# Mutating a nanobody against a HEPN domain protein

The target is a HEPN domain-containing protein from Bacteroidota.

Target sequence: MKERAYAFFNEAIKKVNEANEELCRPEEDVVTYSVCKNAQFAIENYLKGFLLNNGKDPSNFNTIDSLYKECKAINAKFKDIDLSDFSCKSHQIDSRYCNEVTKVSNCFDIADNLDTFFRREKIIS

Starting nanobody, numbered sequentially rather than by an antibody scheme: QLQLVESGGGLVQAGGSMRLSCAASRNVLVYEVGWHRQAPGKQRELVAKIRLRRIDYADSVKGRFTISRDNTKNTVYLQMNSLKVEDTAVYYCAADNPRRGEEYWGQGTQVTVSS

Predicted starting complex, target first:
């Protein structure tokens, strides 16, 4: 595994852990915008690391949707990571979707699912 | 730090229904919360688990049991329908956060299904 791909994976892991810690706080204390941004960064970095690990330049893809489509083209098992309800899968986070604990927890769920999937597939340890 | 209290167990006729509740002392949204059961002379087994939007069931209960969560009450439910004598066990609630290495268990509630 190239060191550059590992840098993306490590940043993704850091951000998903930060989102998890925020969501462990009492609901009234959760900074929902932070969860949303950390989850988006985690998803982007997981997908970019995967592309780089497979010899693709991630700089050619500028949205979560474009990253995901390319990842799925490389490994069809990515179809098991459902992005259909992910309100912040674009580069521009819509603050209407990052203001409720339930909505931002859906963003986190996608990042958490990617981490689990990557560990199951031995892409990260 | 996290406390889990089960309730709702008791005696029920085969074919009947019962709902178990697991009340958590705080928010468990990112915890994997599950019901496990242990019948006499058997090993404890997972029955159902929920984390975020992910739900899993043991094959033996699919179609009969439903796990759900009410985040406003920090409570996870197990709705048990079409109960069988084989469902007789002590049912335990457990909450697990793998990112923190935390695991918490309730004390269990007895479910007895009479023929």
């Amino acid at each position: 595994m190239k060191e550059r791909a590992y840098a993306f994976f490590n940043e993704a892991i850091k951000k998903v852990n930060e989102a998890n810690e925020e969501l462990c706080r009492p609901e009234e204390d959760v900074v929902t915008y932070s969860v949303c941004k950390n989850a988006q960064f985690a998803i982007e970095n997981y997908l970019k690391g995967f592309l780089l690990n497979n010899g693709k330049d991630p700089s050619n893809f500028n949205t979560i949707d474009s990253l995901y489509k390319e990842c799925k083209a490389i490994n069809a098992k990515f179809k098991d990571i459902d992005l259909s309800d992910f309100s912040c899968k674009s580069h521009q986070i819509d603050s209407r979707y990052c203001n409720e604990v339930t909505k931002v927890s859906n963003c986190f769920d996608i990042a958490d699912n990617l981490d689990t999937f990557f560990r199951r597939e031995k892409i990260i340890s | 730090q996290l406390q889990l209290v089960e309730s709702g167990g008791g005696l029920v006729q085969a074919g009947g229904s019962m709902r178990l509740s697991c009340a958590a002392s705080r928010n468990v949204l990112v915890y994997e919360v599950g019901w496990h059961r242990q019948a006499p002379g058997k090993q404890r087994e997972l029955v159902a688990k929920i984390r975020l939007r992910r739900i899993d069931y043991a094959d033996s209960v699919k179609g009969r049991f439903t796990i759900s969560r009410d985040n406003t009450k920090n409570t996870v439910y197990l709705q048990m329908n079409s109960l069988k004598v084989e469902d007789t066990a002590v049912y335990y609630c457990a909450a697990d956060n793998p990112r923190r290495g935390e695991e918490y268990w309730g004390q269990g509630t007895q479910v007895t299904v009479s023929s």

Every structure and outcome described here is a computational prediction, not a measurement.

## The CDR2 loop and the target's aspartates

Round 1 applies N27G+L52I+R53I to the starting nanobody, our first template, and the variant ranks worse. In the template, binder N27 hydrogen-bonds to the backbone of target L23, and binder L52 rests against target F108 and D109. Binder R53 forms salt bridges with target D85 and D109. Glycine has no side chain and isoleucine no charge, so lost polar contacts may contribute, but the variant cannot be placed reliably enough to check. The template changes only when a variant outranks it.

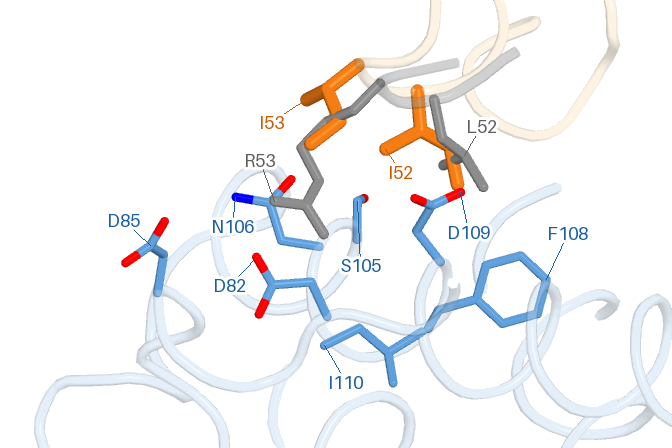
L52I and R53I near target D85, F108 and D109, with old side chains in gray, new ones in orange and target residues in blue. Only one of the repeated predictions is pictured each time, with dashes for its possible hydrogen bonds; the text goes by what most predictions agree on, which may be fewer bonds.

Round 2, L52D+R53Y+R100S, ranks far worse and yields no trustworthy complex. The mutations put a carboxylate where the binder meets target D109 and remove the arginines that pair with target D85, D109 and E21. All three make the binder more negative, which probably suits this acidic surface poorly.

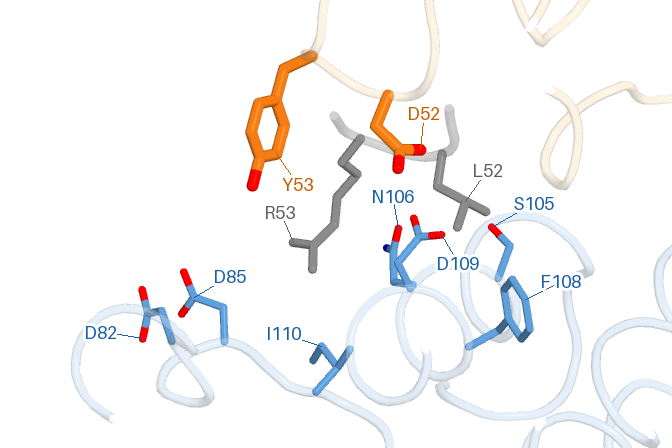
L52D and R53Y beside target D85, N106, F108 and D109.

With V28I+R53K+D96E, round 3 ranks about level with the template. Binder positions 28 and 96 have no lasting contact before or after. K53 gives up the arginine's salt bridges and only grazes target N106. This suggests that those bridges matter less than their appearance in the model implies, although lysine does preserve the positive charge.

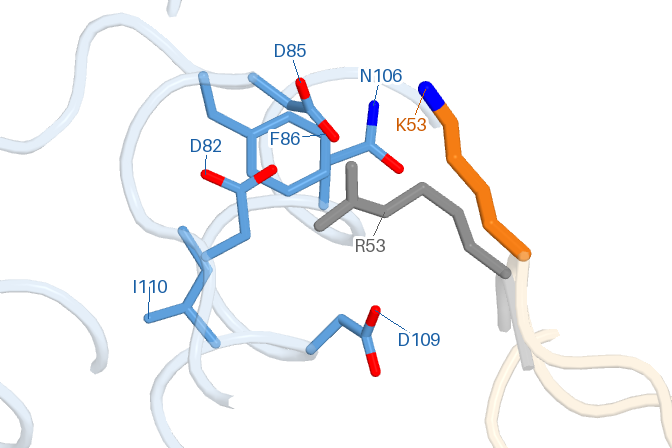
R53K with target D85, N106 and D109.

## CDR1 and its neighbouring loops across the helices

Round 4 introduces L29Y+Y31F+R99T and ranks far worse. In the template, R99 of CDR3 lies along target V16 and N20, hydrogen-bonds to N17 and forms salt bridges with D112 and D115. Threonine has neither the reach nor the charge to span these helices. That loss is a likely cause, but the variant's position is uncertain and the two CDR1 mutations may share the blame.

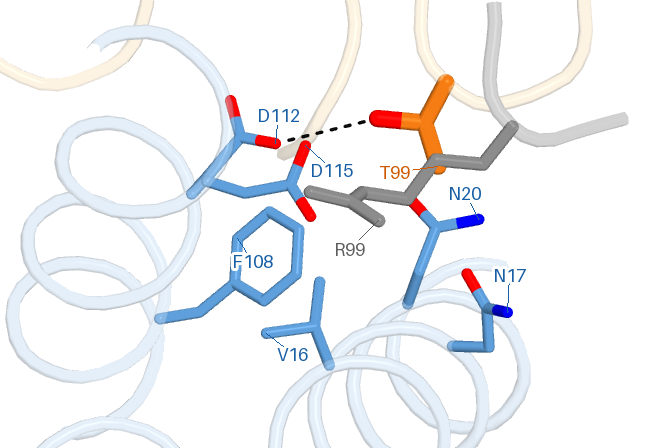
R99T among target V16, N17, N20, D112 and D115.

L29H+R51N+L52N, in round 5, also ranks far worse, with no dependable binding geometry. The template's L29 sits against target S105, its L52 covers target F108, and its R51 pairs with target D112. Polar replacements for both leucines plausibly spoil the hydrophobic packing, while asparagine at 51 is shorter than arginine and uncharged.

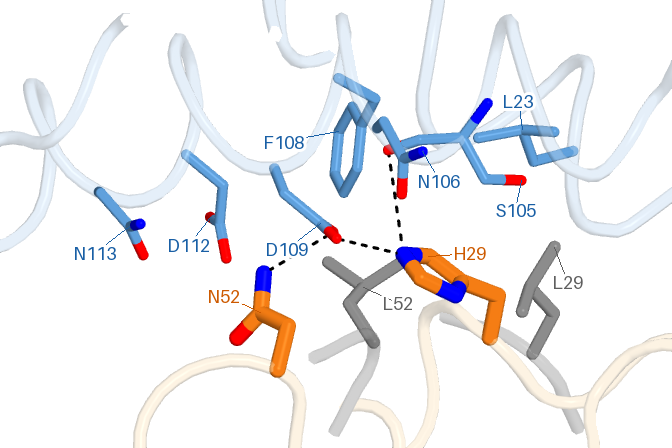
L52N and L29H near target S105, F108 and D109.

In round 6, N27E+L29S+V30L ranks far worse. Binder V30 normally nestles against target L23 and F108, a hydrophobic spot where the longer leucine may not fit. Serine at 29 also offers much less nonpolar surface to target S105. The variant has no clear placement that could separate these explanations.

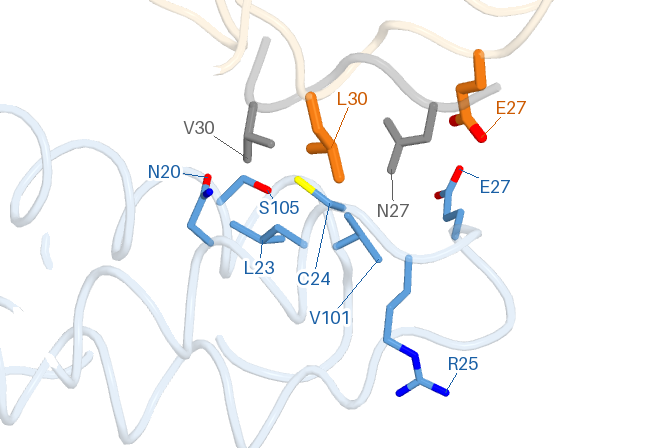
V30L and N27E with target N20, L23, C24 and R25.

Round 7 changes the three CDR2 arginines through R51K+R53K+R54F, and the result ranks far worse. The template's R54 forms salt bridges with target D109 and D112 and a hydrogen bond with N113, none of which a phenyl ring can supply. No reliable complex emerges. Since R53K is tolerated in round 3, suspicion falls mainly on positions 54 and 51.

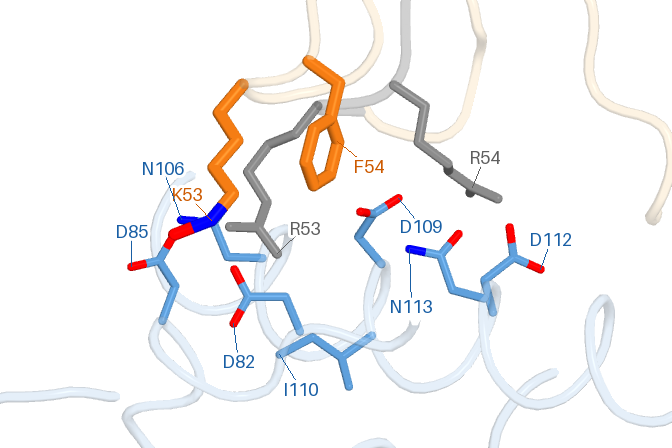
R54F and R53K facing target D85, D109, D112 and N113.

The round 8 variant, L29E+V30L+R53Y, ranks far worse and cannot be positioned with confidence. It puts a charge where binder L29 meets target S105, enlarges the valine beside target L23 and F108, and removes a positive charge near target D85 and D109. Any of these could be costly.

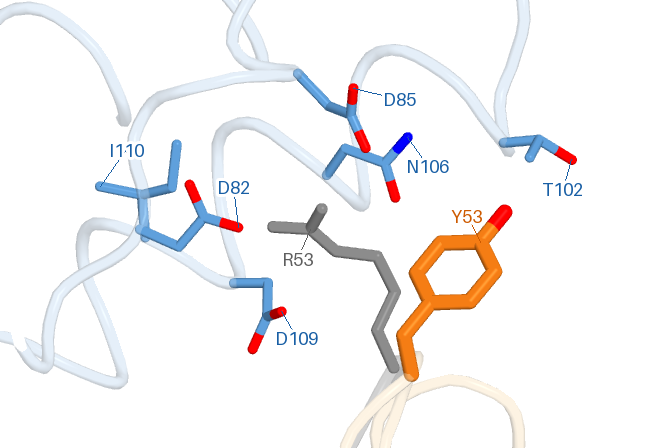
R53Y near target D85, N106 and D109, with the variant laid onto the template's pose.

Round 9 pairs N27D+L29E and ranks far worse, again without a credible arrangement of the two chains. Here CDR1 mutations alone are enough to do the damage. The original residues touch the backbone of target L23 and target S105, and target E27 lies nearby. Charge repulsion and the cost of stripping water from carboxylates are both reasonable explanations.

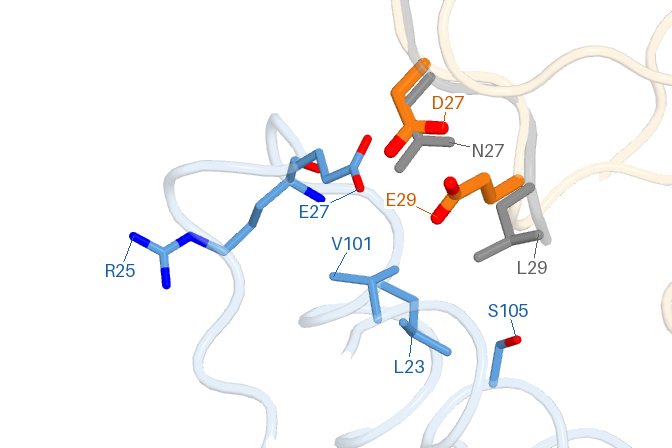
L29E and N27D, overlaid on the template's pose, near target L23, E27, V101 and S105.

For round 10, V30L+R53S+E103D ranks far worse, and its fit to the target is unresolved. Binder E103 makes no regular contact, so the likelier causes are crowding at target L23 and F108 or the lost charge near target D85 and D109. V30L keeps appearing in poorly ranked variants, though always in company.

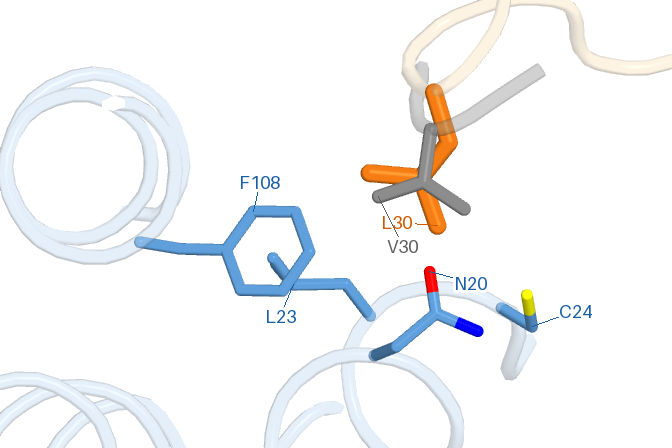
V30L beside target N20, L23, C24 and F108.

## The surface around target F108 and D112

Round 11 tries L29M+R51Y, which leaves the ranking essentially unchanged. Binder M29 keeps the contact with target S105 and also reaches V101. Binder Y51 replaces the salt bridge to target D112 with a hydrogen bond and packing against the same residue. Elsewhere, binder N97 gains a hydrogen bond to target N20, while binder R100 loses its packing against target E21. The gains and losses appear to cancel, and neither mutation is carried forward from this round.

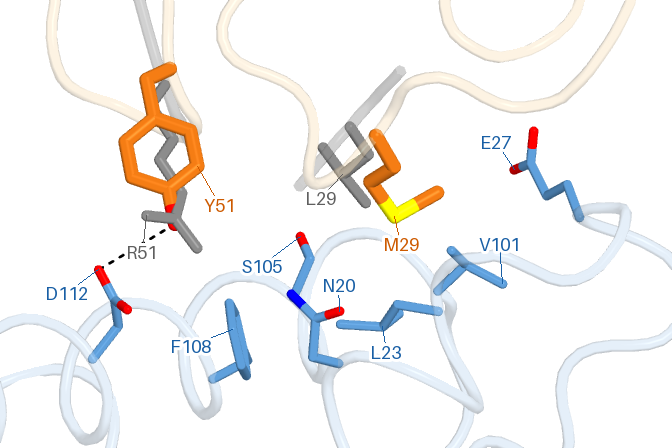
L29M and R51Y with target V101, S105, F108 and D112.

V30I+Y31F+R53H ranks worse in round 12. Isoleucine adds bulk where binder V30 meets target L23 and F108, phenylalanine removes the hydroxyl from a residue that only brushes target C24, and histidine largely gives up the charge at 53. The modelled complex is too uncertain to show which change matters.

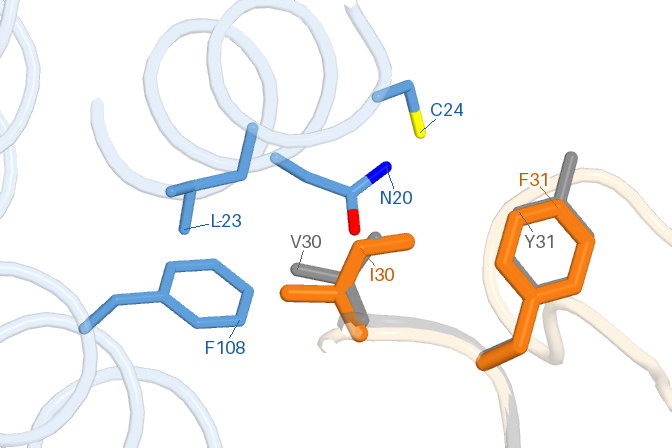
V30I and Y31F near target L23, C24 and F108.

Round 13 combines R51Y+L52F and ranks better, so this variant becomes the template. Binder F52 retains the leucine's contacts with target F108 and D109 and extends to S105. As in round 11, binder Y51 hydrogen-bonds to and leans on target D112, and binder N97 gains a hydrogen bond to target N20.

Because R51Y brings no net gain alongside L29M, the comparison points toward F52, whose broad ring may cover this helix more fully than leucine does. L52F is never tested alone, however, and the two aromatic residues may work together.

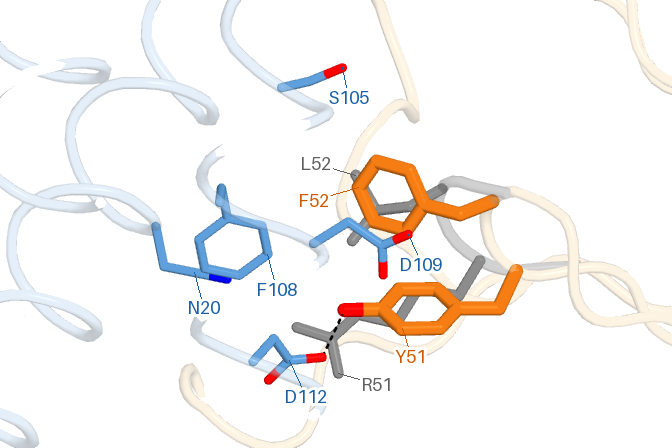
L52F and R51Y against target S105, F108, D109 and D112.

## CDR1 near target C24 and V101, with CDR2 alongside

In round 14, L29I+R53K+I55T ranks better, and all three mutations join the template. The contacts do not explain the gain. Binder I29 touches target V101 and S105 more lightly than leucine does. Binder R53, by now only skimming target D85 and D109, becomes a lysine with no persistent contact, and position 55 has none in either form.

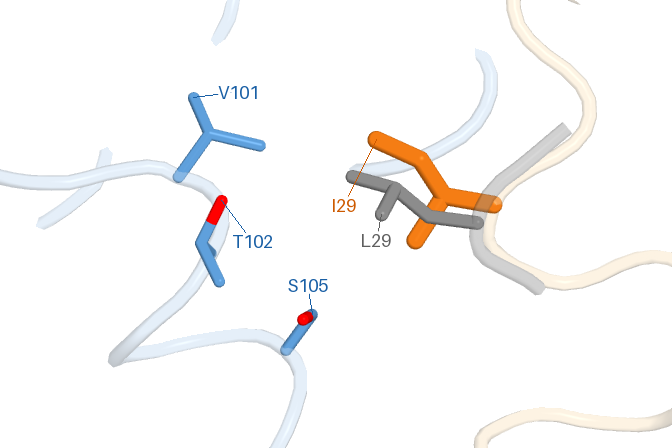
L29I beside target V101, T102 and S105.

Round 15 adds N27Y+Y31W+P98S and ranks better, giving the next template. Binder N27, which at this stage hydrogen-bonds to the backbone of target R25, gives way to a tyrosine lying against target E27, V30 and V101. Binder W31 keeps the contact with target C24, and position 98 has no stable partner before or after.

The unchanged binder R26 also joins the interface, hydrogen-bonding to the backbone of target C24 and resting on target R25 and P26. A broader CDR1 footprint plausibly accounts for the improvement, though no single mutation can take the credit.

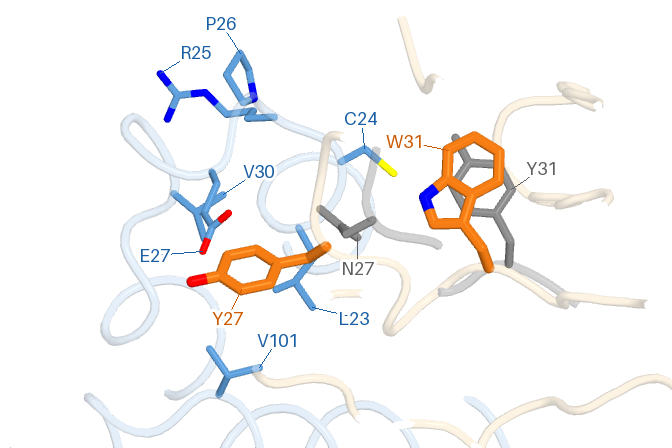
N27Y and Y31W with target C24, R25, P26, E27, V30 and V101.

R26E+Y51M+R54Q, in round 16, ranks far worse than this template, and no convincing complex is predicted. Glutamate reverses the charge of the binder residue lying along target C24 to P26. Methionine cannot donate the hydrogen bond to target D112, and glutamine cannot form the salt bridge with target D109. As in round 2, a more negative binder seems a poor match for the site.

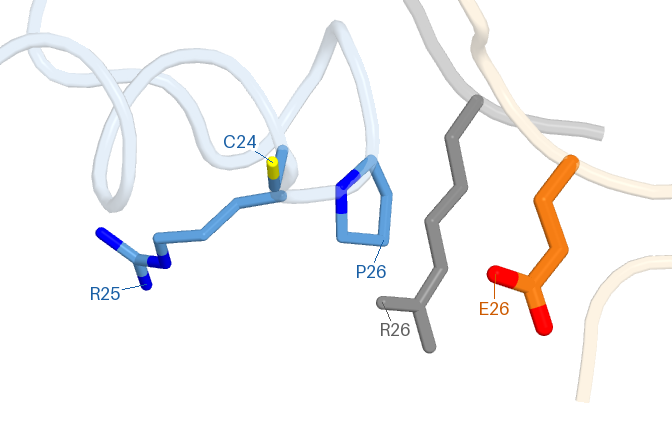
R26E next to target C24, R25 and P26.

Round 17 tests I29N+F52W, which ranks far worse. Binder I29 now packs against target L23, V101 and S105, whereas asparagine makes only glancing contact with S105. Binder W52 touches the same residues as phenylalanine. Binder Y27 gains a hydrogen bond to target S105 but leaves target V30, and the binder's own V30 loses contact with target N20. Lost hydrophobic packing at 29 is the more visible explanation, although the larger ring at 52 could also shift the loops.

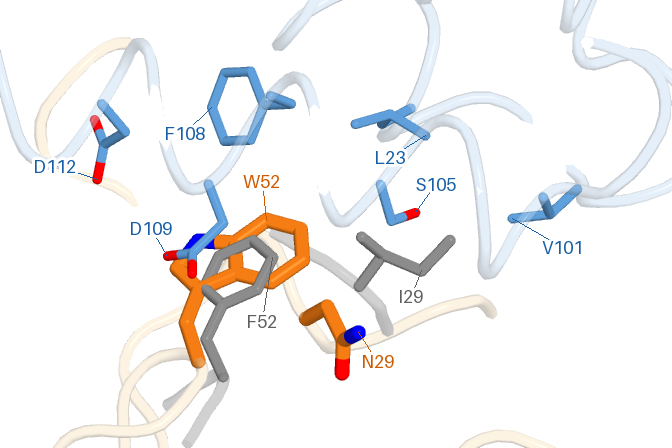
F52W and I29N near target L23, V101, S105 and F108.

Round 18 makes V30L+F52L+K53R, and the variant ranks far worse, with no well-defined position on the target. Two mutations restore starting residues, removing the ring that covers target S105, F108 and D109 and replacing a lysine that now pairs with target D85. The third again enlarges binder V30, here set against target N20, L23 and F108. Crowding at 30 and reduced coverage at 52 are both plausible causes.

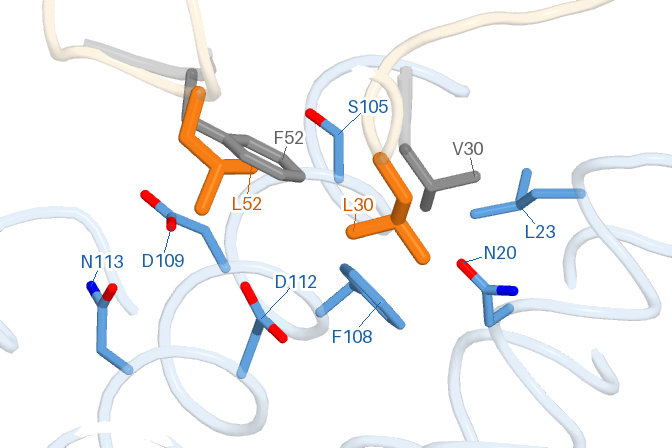
V30L and F52L near target N20, L23, S105 and F108, with the variant superimposed on the template's pose.

## The whole interface

The best design is the round 15 template, which carries N27Y+L29I+Y31W+R51Y+L52F+R53K+I55T+P98S. It ranks far better than the starting nanobody, and its interface is predicted with moderate confidence.

Final sequence: QLQLVESGGGLVQAGGSMRLSCAASRYVIVWEVGWHRQAPGKQRELVAKIYFKRTDYADSVKGRFTISRDNTKNTVYLQMNSLKVEDTAVYYCAADNSRRGEEYWGQGTQVTVSS

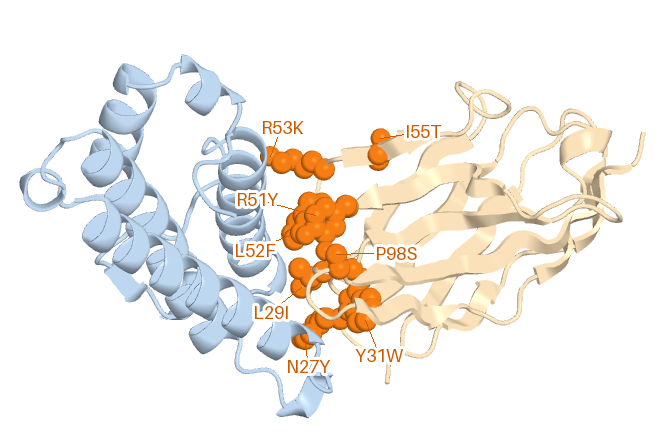
The final complex, with the target in pale blue, the binder in pale orange and side chains that differ from the start as orange spheres.

The predictions favor a hydrophobic centre in which binder I29, V30 and F52 cover target L23, V101, S105 and F108. Position 29 accepts leucine, isoleucine or methionine, position 30 fares best as valine, and position 52 as phenylalanine. Aromatic Y27 and W31, together with R26, extend the footprint over target C24 to E27.

Around that centre, the models favor positive charges and hydrogen-bond donors facing the target's acids. Binder R54 meets target D109, binder R99 meets target D112 and D115, and binder R100 meets target E21. Tyrosine can stand in for arginine at 51 opposite target D112, and lysine serves at 53 even when it makes no salt bridge.

The predictions disfavor polar or acidic residues at 29 and 52, larger side chains at 30, new acids in CDR1, and the loss of positive charge at 53, 54, 99 or 100. Because every round changes several residues at once, these preferences are inferred from combinations rather than established one position at a time.